The starting design is a nanobody that the model cannot place on its target with any confidence. That target is a Pop8-like domain-containing protein from Metschnikowia, annotated as a subunit of ribonucleases P/MRP. All structures here are computed, and each effect on binding is a judgement from how a structure prediction model rates the interface, with nothing measured.

Target sequence: MSGWHYLRIKITPDPILEQNNRPLYNNIDVDLLTWRSMLTHALGQLYGLLGEASHFDVLVKQTQKPAVEAVVRIQEADVHRFCTSLLNYSCCLSDYLGQEYPVSAYARVVDRLPFLGVVVDETLVRV

Starting nanobody: QVQLQESGGGLVQPGGSLRLSCAASGTTYILPRMGWYRQAPGKERELVASIYINGNTNYAESVEGRFTISRDNVKNTLYLQMNSLKPEDTAMYYCRDKFGTSWGQGTQVTVSS

The predicted pose of the binder on its target:
Amino acid sequence: MSGWHYLRIKITPDPILEQNNRPLYNNIDVDLLTWRSMLTHALGQLYGLLGEASHFDVLVKQTQKPAVEAVVRIQEADVHRFCTSLLNYSCCLSDYLGQEYPVSAYARVVDRLPFLGVVVDETLVRV
Amino acid sequence: QVQLQESGGGLVQPGGSLRLSCAASGTTYILPRMGWYRQAPGKERELVASIYINGNTNYAESVEGRFTISRDNVKNTLYLQMNSLKPEDTAMYYCRDKFGTSWGQGTQVTVSS
Repeated sequence: MSGWHYLRIKITPDPILEQNNRPLYNNIDVDLLTWRSMLTHALGQLYGLLGEASHFDVLVKQTQKPAVEAVVRIQEADVHRFCTSLLNYSCCLSDYLGQEYPVSAYARVVDRLPFLGVVVDETLVRV
Repeated sequence: QVQLQESGGGLVQPGGSLRLSCAASGTTYILPRMGWYRQAPGKERELVASIYINGNTNYAESVEGRFTISRDNVKNTLYLQMNSLKPEDTAMYYCRDKFGTSWGQGTQVTVSS
């Protein structure tokens, strides 16, 4: 049986966005479908169609803006590939959020654990 | 490489409606941004409308209020509903994603009485 890992991932825009347009920064909301598109793209850039086919689930995201963090689950066998895909991944936020966001952003894993309850905090999961 | 196929064009009278479709293939992920472009004879291509994966849209001023862009994220299919068509809307219509490097054949829309 494969084990699941739970990763908390954060999208960090270029600091110039918050510095020059704090209201726009504070309105960022990366929805679950956008998370899936970004992460699949990261996997595909490094590993091609095999990367795109990797199974992961975006389970929860921040509910308060700026909503830039999410928790994904991945099978342990794929964790190394997934994390490696994120190390040099960046994107232009205007591709995902709209033309008013003409800044780069990068993703990083900010926490990882073998089960969901330890990874999330009060801003992500309120059961 | 992502491939896009346009359809739904035709001949229509002024004030009429058409719905264009664009099917995407060659990828397994949901495309972050797609758009419709048009080119009238002797003119440069122009953006007509774009739509993001999160549902945000952009429209050219000349079509705002008359055209509606939409997408089916499961099928990676893009649509353009064109209402209140005018002769000035006559053009070859193309869809494109963020990663497209070439233009396809497009679909012809002709608005004439």

Residues are numbered sequentially along each chain, without an antibody numbering scheme. Mutations are always in the nanobody, and each variant is built on the best design so far and compared with it.

The first variant has tyrosine in place of Thr28 in CDR1 and glutamine in place of Asn56 in CDR2. Predicted affinity rises sharply. A defined pose appears, with Tyr28 lying against the target's Leu49, Glu52 and Ala53 and forming a backbone hydrogen bond to Glu52. Gln56 only grazes the target's Leu97, Gly98 and Glu100. A broad ring plausibly suits the helical patch better than a short threonine, though the pairing leaves each mutation's share unknown. Both are carried forward.

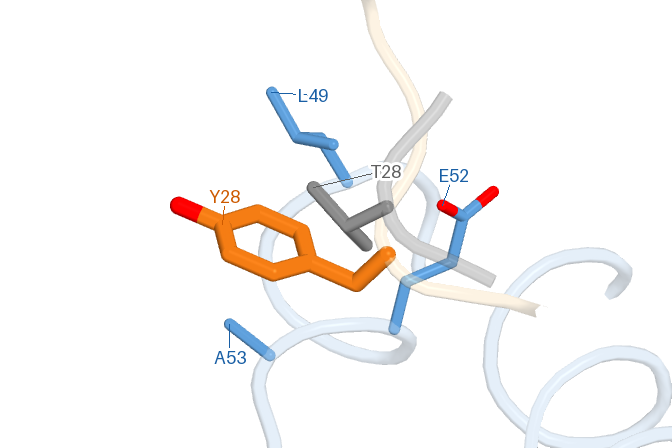
Tyrosine (orange) in place of Thr28 (gray), with the target's Leu49, Glu52 and Ala53 in blue. These views use one predicted model apiece and draw its polar contacts as dashes; only those that persist from model to model count as bonds in the text.

With leucine in place of Ile53 in CDR2, the nanobody is less likely to bind, by the model. Isoleucine rests against the target's Leu33 and Thr34, while leucine reaches only Leu33, and the nanobody's Asn73 loses its own contact with that residue. The two side chains are isomers, so shape seems to matter here as well as hydrophobicity. Ile53 stays.

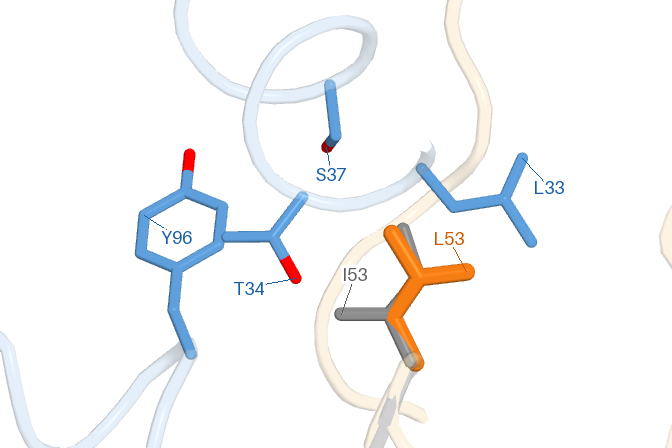
Leucine in place of Ile53, near the target's Leu33, Thr34, Ser37 and Tyr96.

Methionine in place of Pro32 in CDR1 makes predicted affinity fall steeply. The proline sits against the target's Tyr96, and without it the model finds no reliable pose. Proline offers a compact ring to an aromatic partner and also restrains the backbone, and a flexible methionine probably replaces neither function.

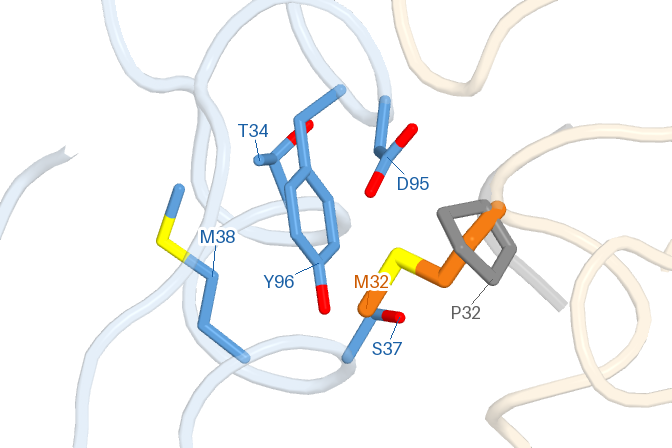
Methionine in place of Pro32, laid onto the earlier design's pose, with the target's Thr34, Ser37, Met38, Asp95 and Tyr96.

A variant with serine in place of Tyr28 is far inferior by the score. The pose becomes uncertain once the ring covering the target's Leu49, Glu52 and Ala53 is gone. Serine retains a backbone and a hydroxyl, which suggests that the tyrosine's large surface is what counts. This single mutation supports a major role for Tyr28 in the first gain.

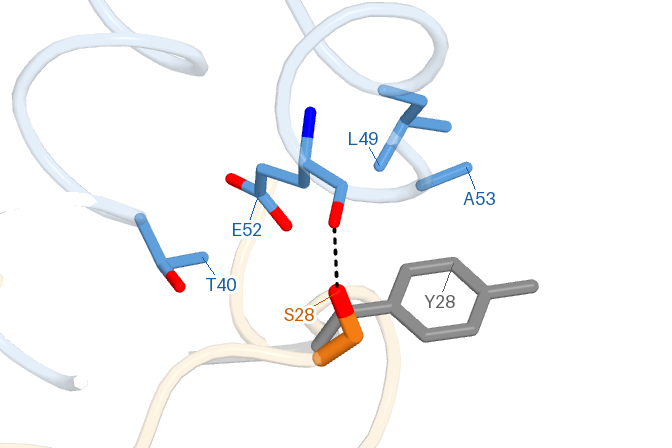
Serine in place of Tyr28, beside the target's Thr40, Leu49, Glu52 and Ala53.

Next comes tyrosine in place of Ile30 in CDR1, and predicted affinity is lower. Either residue touches the target's Leu33 and makes a backbone hydrogen bond to its Ser37. Elsewhere, the nanobody's Tyr52 gains a hydrogen bond to the backbone of target Ser94, while its Asn73 leaves target Leu33. These small exchanges do not clearly explain the decline, and Ile30 is retained.

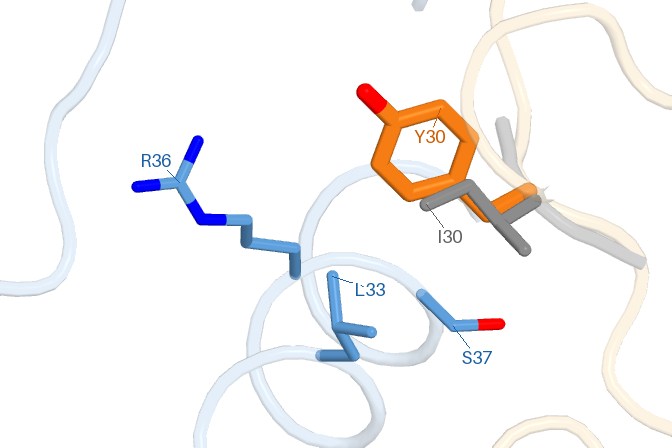
Tyrosine in place of Ile30, near the target's Leu33, Arg36 and Ser37.

Leucine in place of Phe99 in CDR3 makes the design more likely to bind, by the model. The phenylalanine leans on the target's His41, whereas leucine settles against its Asp95. The nanobody's neighbouring Lys98 loses its contact and salt bridge with Asp95, so a design can improve while giving up a charge pair. The smaller side chain may fit more easily, though the contacts do not settle this. Leu99 joins the best design so far.

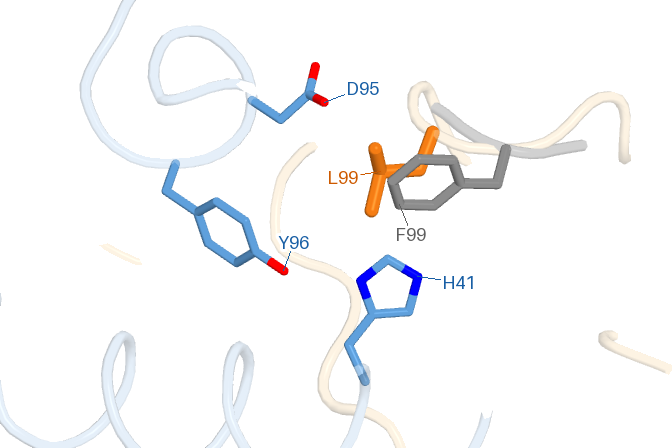
Leucine in place of Phe99, with the target's His41, Asp95 and Tyr96.

Putting asparagine in place of Pro32 gives a much lower predicted affinity. The contact with the target's Tyr96 gives way to an unsettled pose. Asparagine is fairly close to proline in size, so compactness without the nonpolar ring appears insufficient.

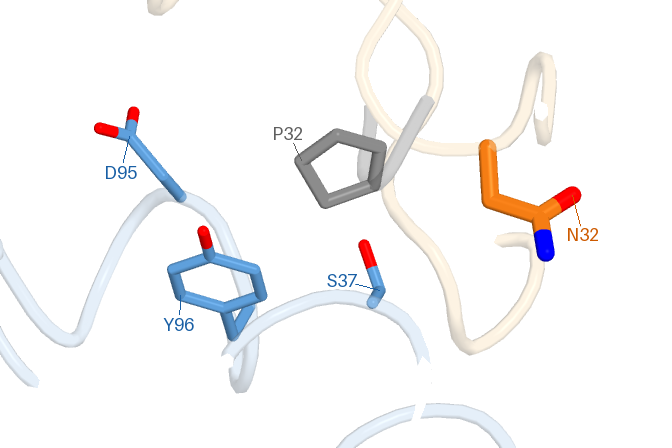
Asparagine in place of Pro32, near the target's Ser37, Asp95 and Tyr96.

With serine in place of Arg33 in CDR1, the nanobody is far less likely to bind, by the model. Arginine lies along the target's Asp95 and forms a salt bridge with it, while the serine variant cannot be placed confidently. Serine lacks both the reach and the positive charge, and either could be what this acidic spot requires.

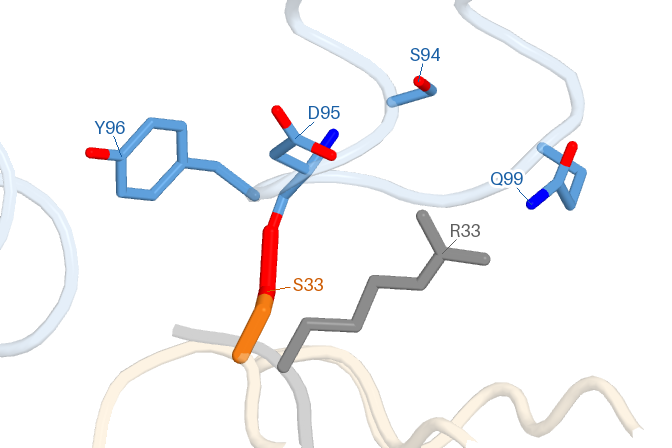
Serine in place of Arg33, with the target's Ser94, Asp95, Tyr96 and Gln99.

Histidine in place of Thr27 in CDR1 lowers predicted affinity greatly. Threonine hydrogen-bonds to the target's Glu52, but histidine merely brushes that residue and Leu49. The nanobody's Tyr29 also shifts, meeting target Glu52 while losing its contact with Ser37 and its hydrogen bond to Tyr96. A short hydroxyl side chain seems better placed for the glutamate than a bulkier ring.

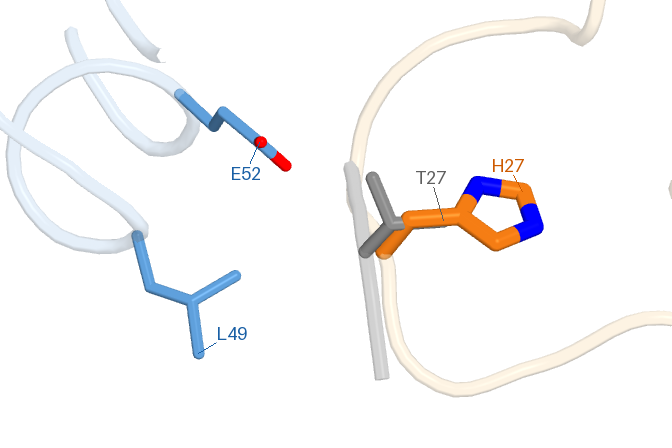
Histidine in place of Thr27, beside the target's Leu49 and Glu52.

Another variant combines serine in place of Tyr29 with methionine in place of Ile53, and it is far inferior by the score. Beforehand, Tyr29 lies across the target's Ser37, Thr40 and His41 and hydrogen-bonds to His41 and Tyr96, while Ile53 covers target Leu33 and Thr34. Afterwards there is no dependable pose. With two contact sites altered together, the loss cannot be assigned to either.

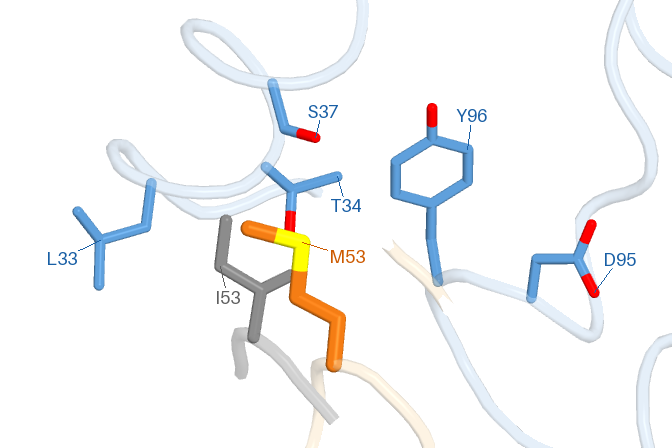
Methionine in place of Ile53, near the target's Leu33, Thr34, Ser37, Asp95 and Tyr96.

Aspartate in place of Thr101 in CDR3 raises predicted affinity. Neither residue keeps a steady contact with the target, so the effect is presumably indirect, perhaps through loop shape or charge. The nanobody's Arg33 and Tyr52 gain hydrogen bonds to the backbone of target Ser94 and Gln99, respectively. Its Tyr29 trades a contact with target Ser37 and a hydrogen bond to Tyr96 for a contact with Glu52. That shift also occurs with His27, so it is unlikely to explain the gain alone. Asp101 is carried forward.

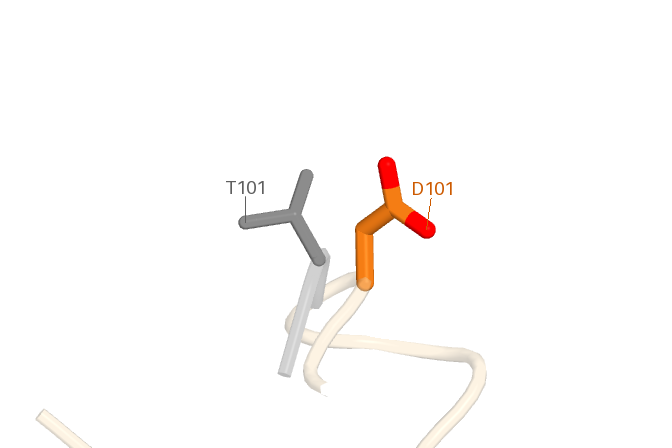
Aspartate in place of Thr101, with no target residue close enough to be drawn.

Predicted affinity falls with threonine in place of Ile53. Threonine hydrogen-bonds to the target's Thr34 but gives up isoleucine's packing against Leu33 and Thr34, and the nanobody's Tyr52 picks up a contact with target Ser94. Threonine branches at the same carbon as isoleucine, yet is smaller and polar. Together with the leucine result, this suggests that the site favors both isoleucine's shape and its nonpolar surface.

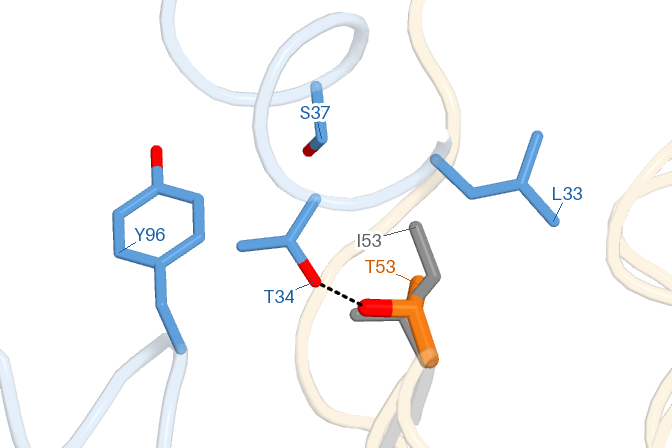
Threonine in place of Ile53, with the target's Leu33, Thr34, Ser37 and Tyr96.

The variant with leucine in place of Pro32 is much less likely to bind, by the model. Leucine could in principle offer the target's Tyr96 a hydrophobic partner, but no convincing pose emerges. Hydrophobicity alone apparently cannot stand in for proline's geometry.

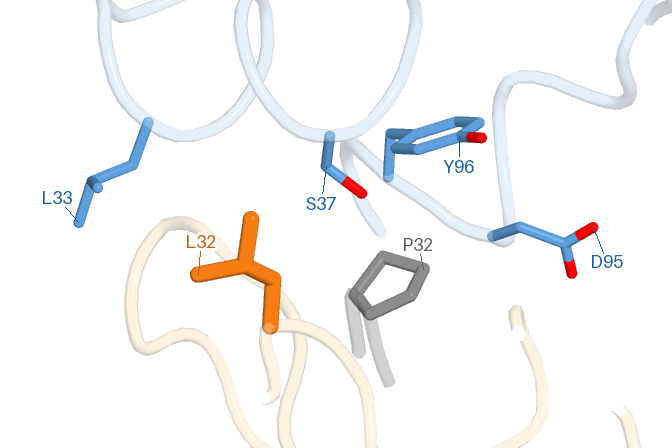
Leucine in place of Pro32, near the target's Leu33, Ser37, Asp95 and Tyr96.

Aspartate in place of Gly26, together with lysine in place of Tyr28, gives a far lower predicted affinity. Position 26 only skims the target's Leu49 before and after. Lys28 keeps the backbone hydrogen bond and contact with target Glu52, but no longer covers Leu49 or Ala53. Losing that nonpolar coverage is a likely cause, in line with the serine result, although Asp26 may contribute.

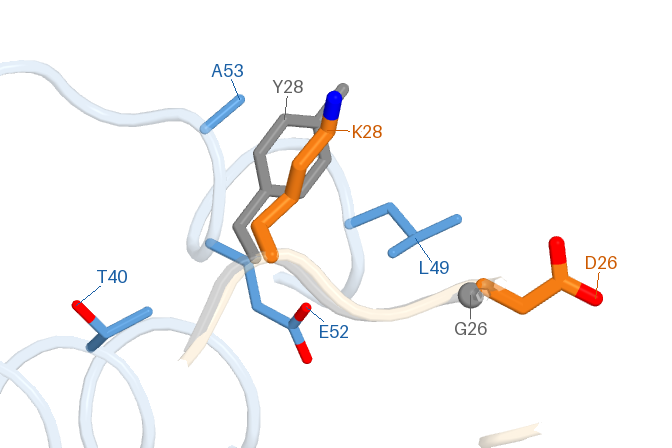
Lysine in place of Tyr28 and aspartate in place of Gly26, with the target's Thr40, Leu49, Glu52 and Ala53.

With lysine in place of Pro32, predicted affinity drops heavily. The contact with the target's Tyr96 is lost along with any trustworthy pose, even though the nearby target Asp95 could attract a positive charge. Nonpolar, polar and charged replacements all fare alike, which points to proline's ring and its hold on the CDR1 backbone.

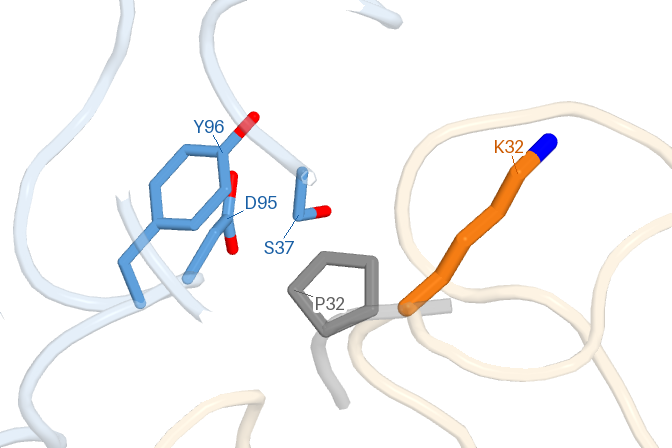
Lysine in place of Pro32, near the target's Ser37, Asp95 and Tyr96.

A variant with histidine in place of both Tyr52 and Leu99 is inferior by the score. Tyr52, in CDR2, touches the target's Asp95, Tyr96 and Gly98 and hydrogen-bonds to the backbone of Ser94 and Gln99. The shorter His52 loses the links to Tyr96 and Gln99. His99 gains a hydrogen bond to target Asp95 but lacks the contact with His41 that Leu99 makes by this stage. CDR1 rearranges too, with Arg33 losing its bond to target Ser94 and Tyr29 moving back toward target Ser37 and Tyr96. Reduced coverage may be the cost, but the two mutations cannot be separated.

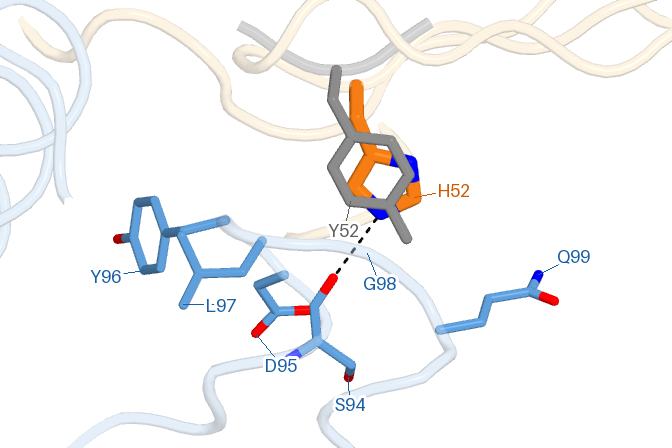
Histidine in place of Tyr52, alongside the target's Ser94, Asp95, Tyr96, Leu97, Gly98 and Gln99.

Glycine in place of Tyr29, paired with phenylalanine in place of Leu99, leaves predicted affinity about the same. Glycine gives up nearly all of the tyrosine's contact with the target's Thr40, His41 and Glu52. Phe99 keeps target His41 and Asp95 and adds Tyr96, while the nanobody's Arg33 and Tyr52 lose their hydrogen bonds to the target backbone. The larger Phe99 may offset the missing ring, or Tyr29 may contribute little. Neither mutation is kept.

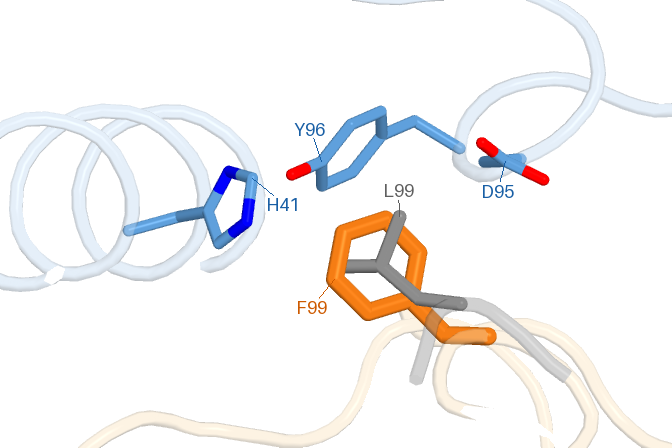
Phenylalanine in place of Leu99, with the target's His41, Asp95 and Tyr96.

With lysine in place of Tyr29, the design is about as likely to bind, by the model. Lysine's long chain meets the same target residues, Thr40, His41 and Glu52, so an aromatic ring seems unnecessary here. This tolerance hints that Met53 was the costlier partner of Ser29, although that pair was made on an earlier design. Tyr29 remains.

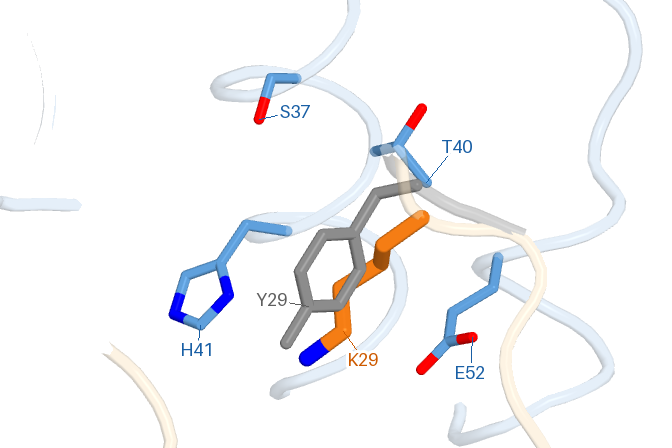
Lysine in place of Tyr29, near the target's Ser37, Thr40, His41 and Glu52.

Tryptophan in place of Gly26, combined with tyrosine in place of Ile53, sends predicted affinity far down. Gly26 has only a glancing contact with the target's Leu49, while Ile53 fits against its Leu33 and Thr34. With both enlarged, the model cannot settle on a pose. Crowding at position 53 would fit that site's sensitivity, but losing glycine's backbone freedom could also be responsible.

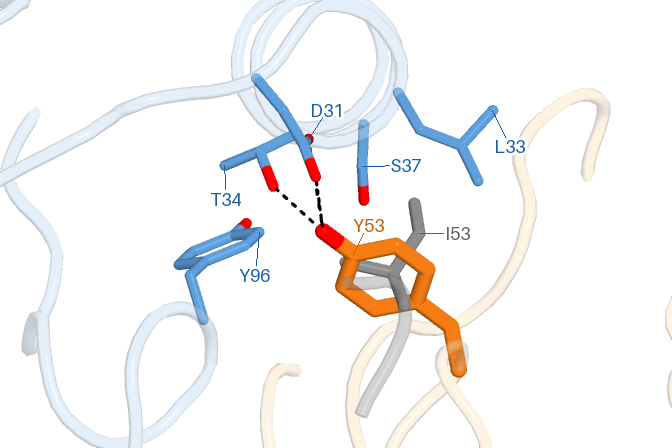
Tyrosine in place of Ile53, with the target's Asp31, Leu33, Thr34, Ser37 and Tyr96.

The best design overall carries tyrosine in place of Thr28, glutamine in place of Asn56, leucine in place of Phe99 and aspartate in place of Thr101. Its interface is modelled with confidence, and its predicted affinity is far higher than that of the starting design.

Final nanobody: QVQLQESGGGLVQPGGSLRLSCAASGTYYILPRMGWYRQAPGKERELVASIYINGQTNYAESVEGRFTISRDNVKNTLYLQMNSLKPEDTAMYYCRDKLGDSWGQGTQVTVSS

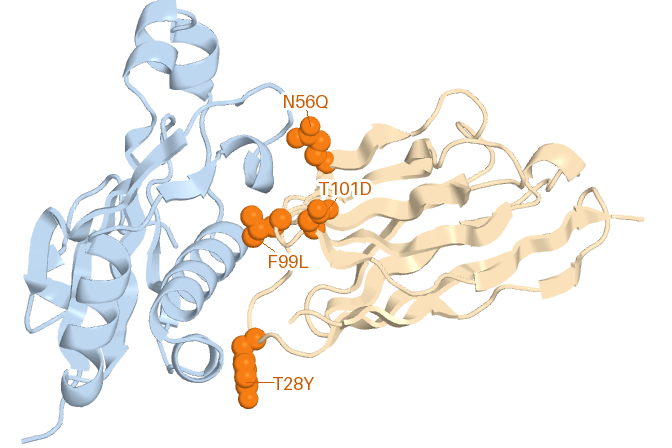
The final complex, with the target pale blue, the nanobody pale orange and the side chains that differ from the start as orange spheres.

Against this target, the predictions favor a CDR1 that lies along the helical surface. They prefer a large ring at nanobody position 28 over the target's Leu49, Glu52 and Ala53, and a small hydrogen-bonding threonine at 27 for Glu52. Ile30 contributes a backbone bond to target Ser37, Pro32 meets target Tyr96, and Arg33 reaches target Ser94 and Asp95. Position 29 is more permissive, accepting lysine as readily as tyrosine.

In CDR2, the predictions favor isoleucine at 53 against the target's Leu33 and Thr34. Tyr52 spans the target's stretch from Ser94 to Gln99 and Gln56 bonds to the backbone of target Leu97, though neither is tested alone. In CDR3, they favor leucine at 99 against target His41 and Asp95, and aspartate at 101, away from the interface. The changes to avoid, by the model, are replacing Pro32 or Ile53, shrinking Tyr28 or Arg33, and putting rings at 27 or 30. In these variants, a new side-chain hydrogen bond does not make up for lost packing.